# Mutating a nanobody against glycine cleavage system H protein

The target was glycine cleavage system H protein: MLKFTAEHEWLKFEGDIATVGITSHAAEQLGDLVFVELPEVGATFAKDGDAATVESVKAASDVYCPLDGEVVEINQAIVDDPSLVNSDPQGAGWFFKLKLSNAADAETLLDEAAYKELIA

The starting binder was a nanobody, numbered sequentially rather than by an antibody scheme: EVQLVESGGGLVQPGGSLRLSCAASGFTFSDYHMSWVRQAPGKGLEWIGVIRKSGKAYYNPSLKSLVTISRDNSKNTLYLQMNSLRAEDTATYYCARIPRSPRGGFHIGEKIWGQGTTVTVSS

Modelled complex:
Amino acid sequence: MLKFTAEHEWLKFEGDIATVGITSHAAEQLGDLVFVELPEVGATFAKDGDAATVESVKAASDVYCPLDGEVVEINQAIVDDPSLVNSDPQGAGWFFKLKLSNAADAETLLDEAAYKELIA
Amino acid sequence: EVQLVESGGGLVQPGGSLRLSCAASGFTFSDYHMSWVRQAPGKGLEWIGVIRKSGKAYYNPSLKSLVTISRDNSKNTLYLQMNSLRAEDTATYYCARIPRSPRGGFHIGEKIWGQGTTVTVSS
Repeated sequence: MLKFTAEHEWLKFEGDIATVGITSHAAEQLGDLVFVELPEVGATFAKDGDAATVESVKAASDVYCPLDGEVVEINQAIVDDPSLVNSDPQGAGWFFKLKLSNAADAETLLDEAAYKELIA
Repeated sequence: EVQLVESGGGLVQPGGSLRLSCAASGFTFSDYHMSWVRQAPGKGLEWIGVIRKSGKAYYNPSLKSLVTISRDNSKNTLYLQMNSLRAEDTATYYCARIPRSPRGGFHIGEKIWGQGTTVTVSS
């Protein structure tokens, strides 16, 4: 199950685990990334907590945690090679995996059609 | 008015060291992550690193052994220490303010730049 936020994050759900990344729309707006910082495994966040940071040469953003949960895995590959976020944002460019505090929170998010309408 | 003013550039011999400064004004310096970027003559911009508002710094892996970024929030000043300089480190060095993201996820902002200070490494 794939869901989106209005802030250009994608979430792919497998039970109570969500894989989180940024959309191709967000990656295109940033340009070629040069830096990614990810949270620590075991870190817990409320929704909107500071989870990650990304930079291109000319632009930057923080990435806030989209739902309440605990980080159970990070993608070290994008820390080592941030360009993976640009080339494969919904595949190899994933950021971290979040164990949800409440799996029903996924129902508050946008489906793909609603997200495509938002960015049109 | 947000201003970033770099200083400390000049001529240095290979193997030498320099410390660059970036004086910040017009904003609450301690609230922002800050960055250094350089541009060699005829080349594109090269990211050097970022220092978070907490003081933790991260570096371009190719430059990590050459540089140290620090900040002094009481003086509104960002620093770049460069050691063991080589001719290829000749460039204009810029400090940049990292935009703050609003709460609620991902929000892209453009960096604000200083005018730069020139470092020339030559015997």

None of these binders was made or assayed; all structures and binding effects are predictions.

## 1. R52L

Binder R52, in CDR2, formed a salt bridge with target E37. Predicted binding strength for R52L seemed lower than for the parent. The leucine could not be placed reliably, but losing the charge pair was a likely cost.

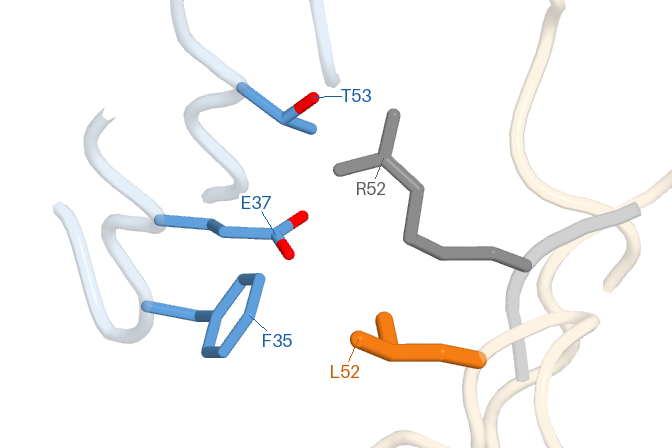
R52L beside target F35, E37 and T53, with the old side chain gray, the new one orange and target residues blue. In every panel, a dashed line is a polar contact in that particular model; the text follows the consensus of the predictions, so the two can differ.

## 2. H107Q

Binder H107, in CDR3, hydrogen-bonded through its backbone to target S61. The bottom line on H107Q was essentially unchanged predicted binding, so the parent stayed. Glutamine only grazed S61, and small packing gains and losses elsewhere may have cancelled out.

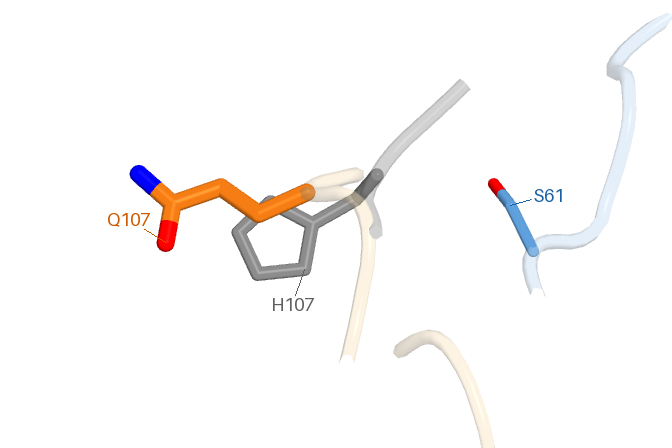
H107Q beside target S61.

## 3. S35F

Binder S35, in CDR1, lay just within reach of target E55. Modelled with the target, S35F appeared to be a far weaker binder. No dependable pose emerged to explain this, though an aromatic ring may have been too bulky for the space.

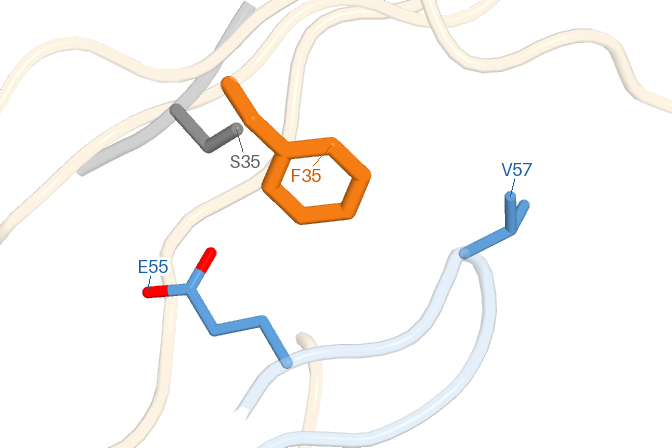
S35F near target E55 and V57.

## 4. I108V+G109L

In CDR3, binder I108 rested against the target's helical A26, Q29 and L30, while binder G109 shared a backbone hydrogen bond with target A60. Predicted binding for I108V+G109L was far stronger than for the parent, and this mutant replaced it.

Valine still met target Q29 and L30, leucine kept the backbone bond, and binder L45 gained contact with target K58. Replacing the flexible glycine may have steadied the loop, but neither mutation was tried alone.

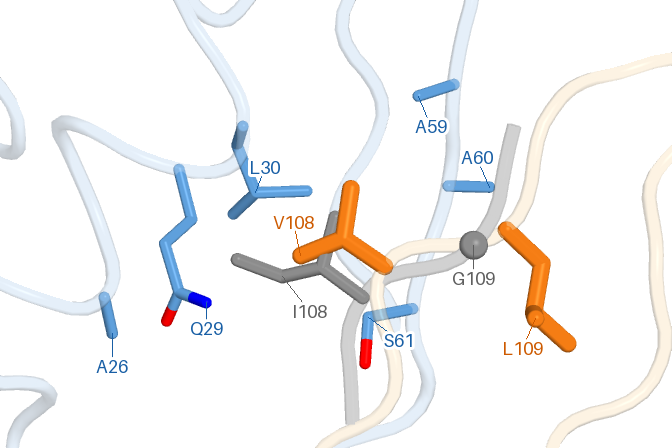
I108V+G109L with target A26, Q29, L30 and A60.

## 5. R52I+R103K

Binder R52 now made salt bridges to target E37 and E55 and a hydrogen bond to T53, while binder R103, in CDR3, brushed target D48 and Y64. For R52I+R103K, the computed verdict was poorer binding.

Isoleucine settled against target F35 and lysine against target Y64. The lost salt bridges were a plausible cause, although R103K may have contributed.

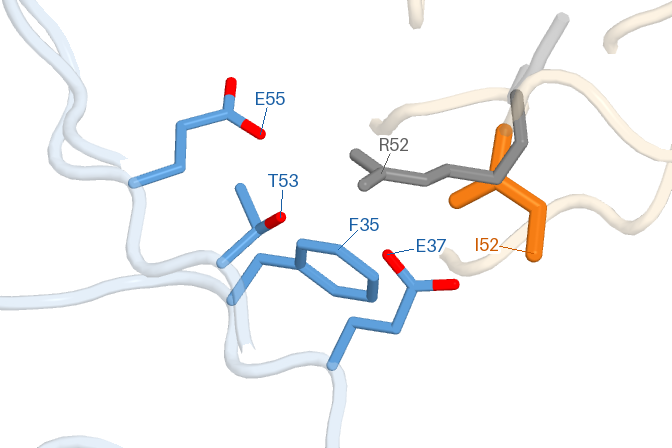
R52I with target F35, E37, T53 and E55.

## 6. S101R

Binder S101, in CDR3, hydrogen-bonded to D62 and Y64 on a target strand. In the modelled complex, S101R looked like a weaker binder. Arginine contacted both residues but lost the bond from its own backbone to D62, suggesting that a long side chain fitted the strand less closely.

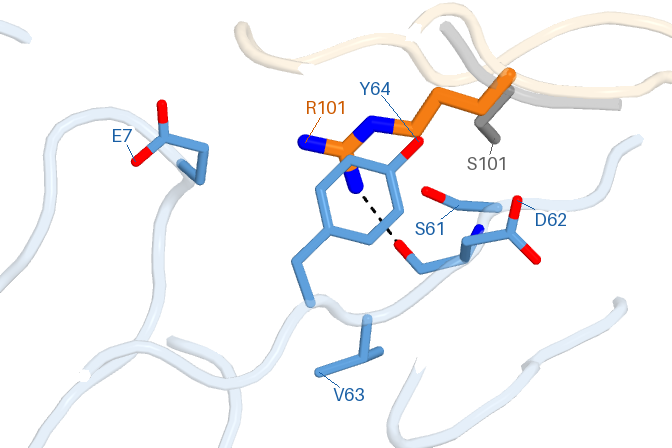
S101R with target E7 and S61 through Y64.

## 7. R52L

R52L was repeated on the parent carrying I108V+G109L, where the arginine engaged target E37, T53 and E55. Predicted binding strength came out far below the parent's.

Leucine lay against target F35, and binder Y58 lost its hydrogen bond to target E37. Other binder residues picked up contacts with target E55, but these apparently could not replace a positive charge shared between two carboxylates.

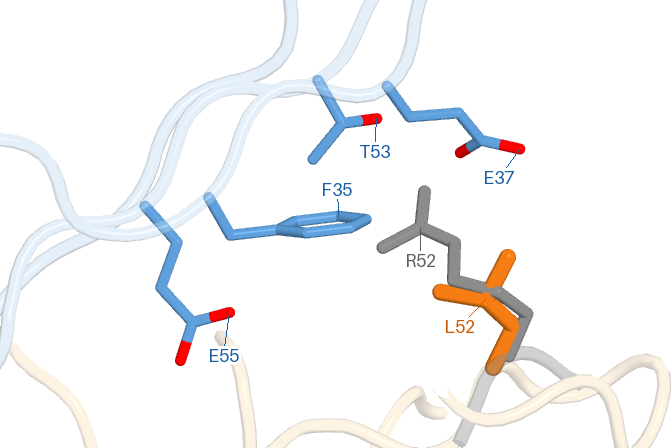
R52L with target F35, E37, T53 and E55.

## 8. S101T+L109I

Binder S101 bonded to target D62 and Y64, and binder L109 paired its backbone with that of target A60. The upshot of S101T+L109I was about the same predicted binding, and the parent was retained.

Threonine still bonded to D62 and Y64, and isoleucine preserved the A60 pairing. Both swaps were probably tolerated because they conserved the chemistry: a small hydroxyl side chain and a main-chain contact.

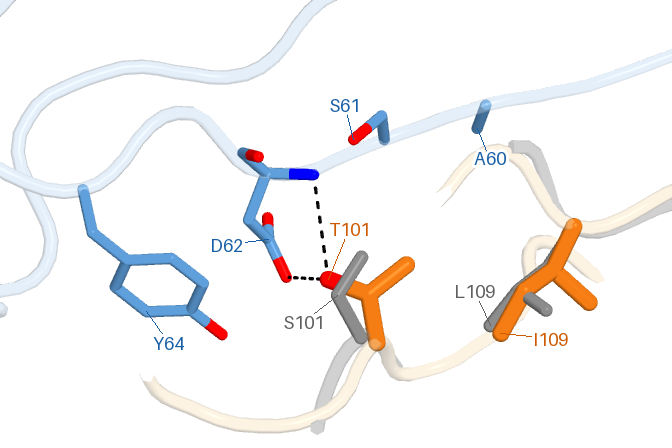
S101T+L109I with target A60, S61, D62 and Y64.

## 9. I98V+G105S

In CDR3, binder I98 leaned on target E55, and binder G105 skimmed target E7, D62 and Y64. Modelled in complex, I98V+G105S seemed a stronger binder and became the parent.

The mutated residues' own contacts changed little. Nearby, however, new hydrogen bonds joined binder S101 to target S61, binder R103 to the backbone of target D48, and the backbone of binder F106 to target E7. The pair may have seated the loop better, with neither mutation's share known.

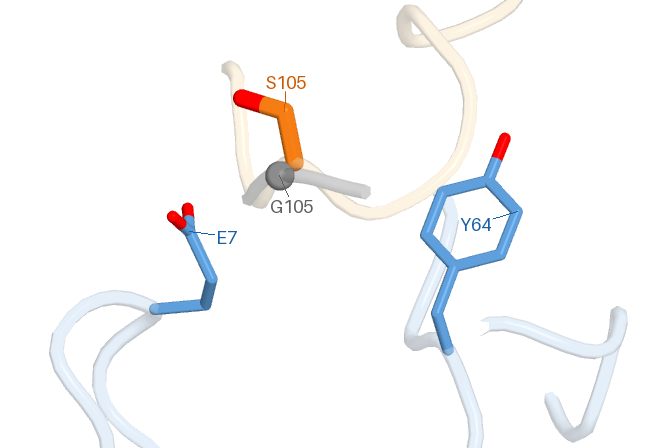
G105S with target E7 and Y64.

## 10. S101L+S105K

Binder S101 now bonded to target S61, D62 and Y64, while binder S105 lightly touched those residues and target E7. Binding for S101L+S105K was predicted to be far weaker than for the parent.

Leucine pressed against target S61 and D62 without any of serine's hydrogen bonds, and lysine reached target E7 without forming a salt bridge. The missing bonds were a likely cause, though the two effects could not be separated.

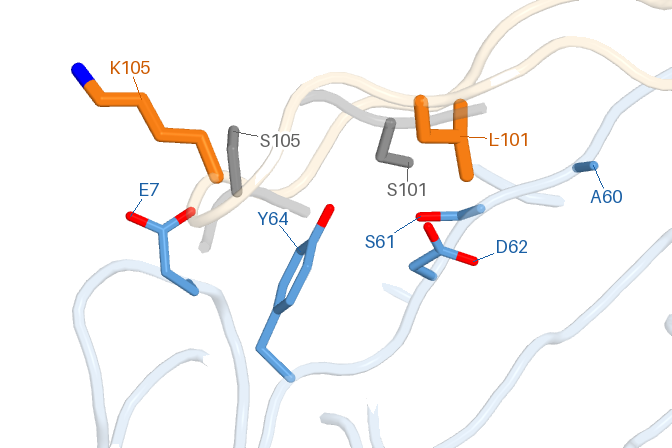
S101L+S105K with target E7, S61, D62 and Y64.

## 11. S105D

Binder S105, with its glancing contacts to target E7, S61, D62 and Y64, was next mutated alone. The bottom line on S105D was much poorer predicted binding. Aspartate kept only a faint contact with E7. Its negative charge may have been repelled by target E7 and D62.

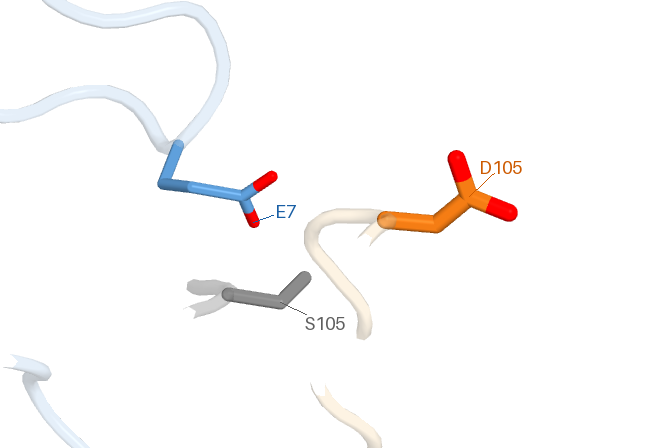
S105D near target E7, with the parent overlaid on the mutant's pose.

## 12. H107R

Binder H107 still met target S61 through a backbone hydrogen bond. The modelled H107R mutant appeared to bind more strongly and was carried forward.

Arginine kept that bond, and neighbouring binder F106 gained contact with target V63. A positive charge, which glutamine lacked, may have suited this acidic target, but no new salt bridge appeared to support that idea.

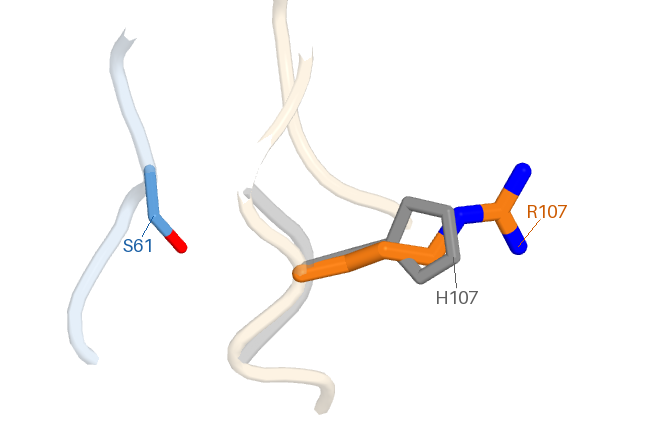
H107R beside target S61.

## 13. Y58N+F106Y

Binder Y58, in CDR2, lay against target F35, and binder F106 nestled among target E7, H8, A26, L30, S61 and V63. Computed binding strength for Y58N+F106Y fell far below the parent's.

Asparagine still touched F35, whereas the new tyrosine held no lasting contact with the target. Its hydroxyl may have been hard to bury in a partly hydrophobic pocket, although a cost from Y58N could not be excluded.

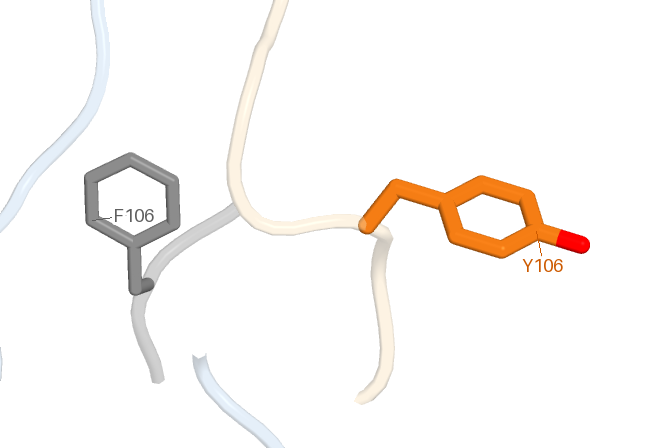
F106Y, with the parent overlaid on the mutant's pose and no target residue near enough to draw.

## 14. S101Y

Binder S101, hydrogen-bonded to target S61, D62 and Y64, was changed to tyrosine. The predicted result for S101Y was much poorer binding.

Tyrosine lay against S61 and Y64 but kept only the backbone bond to Y64. Binder F106 also lost its bond to target E7 and its contacts with L30 and V63. Bulk here probably displaced the loop, consistent with the arginine and leucine mutants.

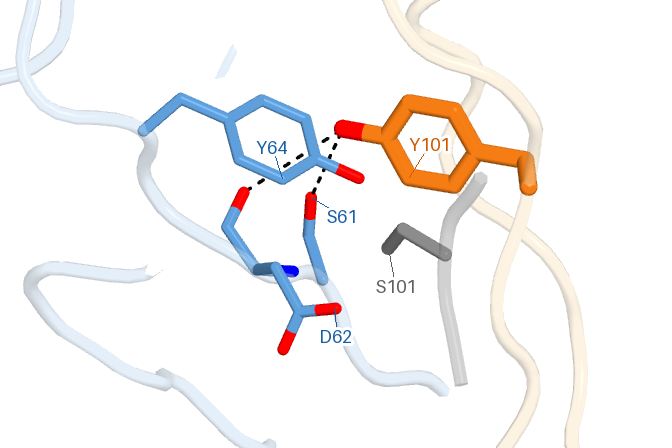
S101Y with target S61, D62 and Y64.

## 15. P102E+S105G

In CDR3, binder P102 grazed target Y64, and binder S105 sat loosely by target E7, S61, D62 and Y64. Modelled with the target, P102E+S105G seemed a far weaker binder.

Glutamate found no stable partner, glycine made only faint contacts, and binder S101 lost hydrogen bonds to target S61, D62 and Y64. Removing proline while restoring glycine may have left the loop too flexible, but neither mutation could be singled out.

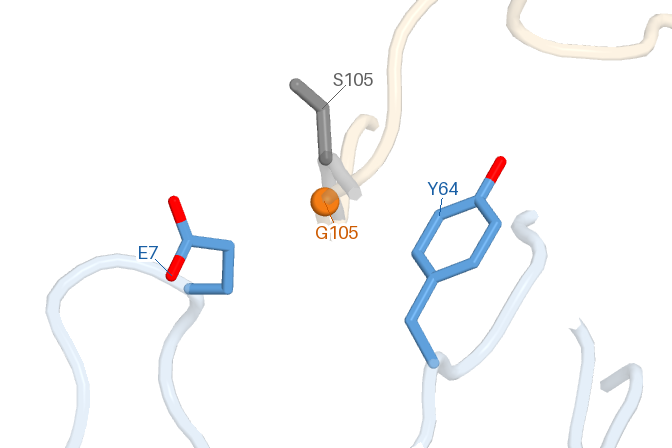
S105G with target E7 and Y64.

## The resulting design and the target's preferences

The best design was mutant 12, which carried I98V+G105S+H107R+I108V+G109L. It had a confidently modelled interface and was predicted to bind far better than the starting nanobody.

Its sequence was: EVQLVESGGGLVQPGGSLRLSCAASGFTFSDYHMSWVRQAPGKGLEWIGVIRKSGKAYYNPSLKSLVTISRDNSKNTLYLQMNSLRAEDTATYYCARVPRSPRGSFRVLEKIWGQGTTVTVSS

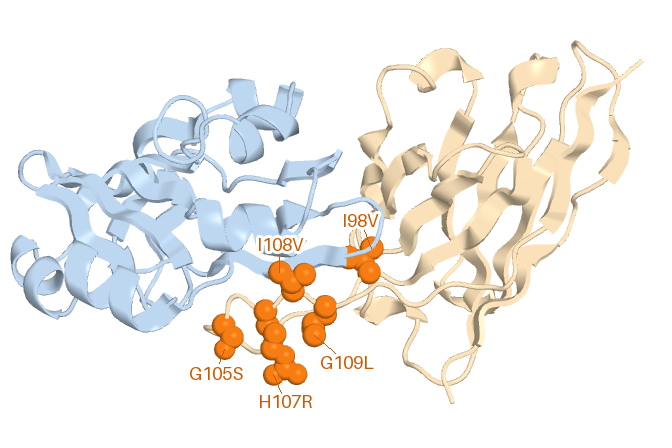
The final complex, with the target pale blue, the binder pale orange and side chains that differ from the start as orange spheres.

The predictions favored positive side chains facing the target's glutamates: binder R52 paired with target E37 and E55, and binder K111 with target E55. Hydrophobic contacts surrounded them, with binder W47, V50 and Y58 on target F35, and binder V37, L45 and W113 on target V57. Of these binder positions, only 52 and 58 were varied.

In CDR3, they favored a small hydroxyl side chain at 101 against target S61, D62 and Y64, and phenylalanine at 106 in the pocket by target H8, A26, L30 and V63. Binder positions 107 and 109 held target S61 and A60 through their backbones, and arginine did best of the residues tried at 107. Binder V108 with L109, and V98 with S105, were supported only as pairs.

The predictions argued against aliphatic replacements for binder R52, an aromatic ring at 35, bulk at 101 and a negative charge at 105. On the less direct evidence of double mutants, they also favored leaving binder P102 and F106 unchanged.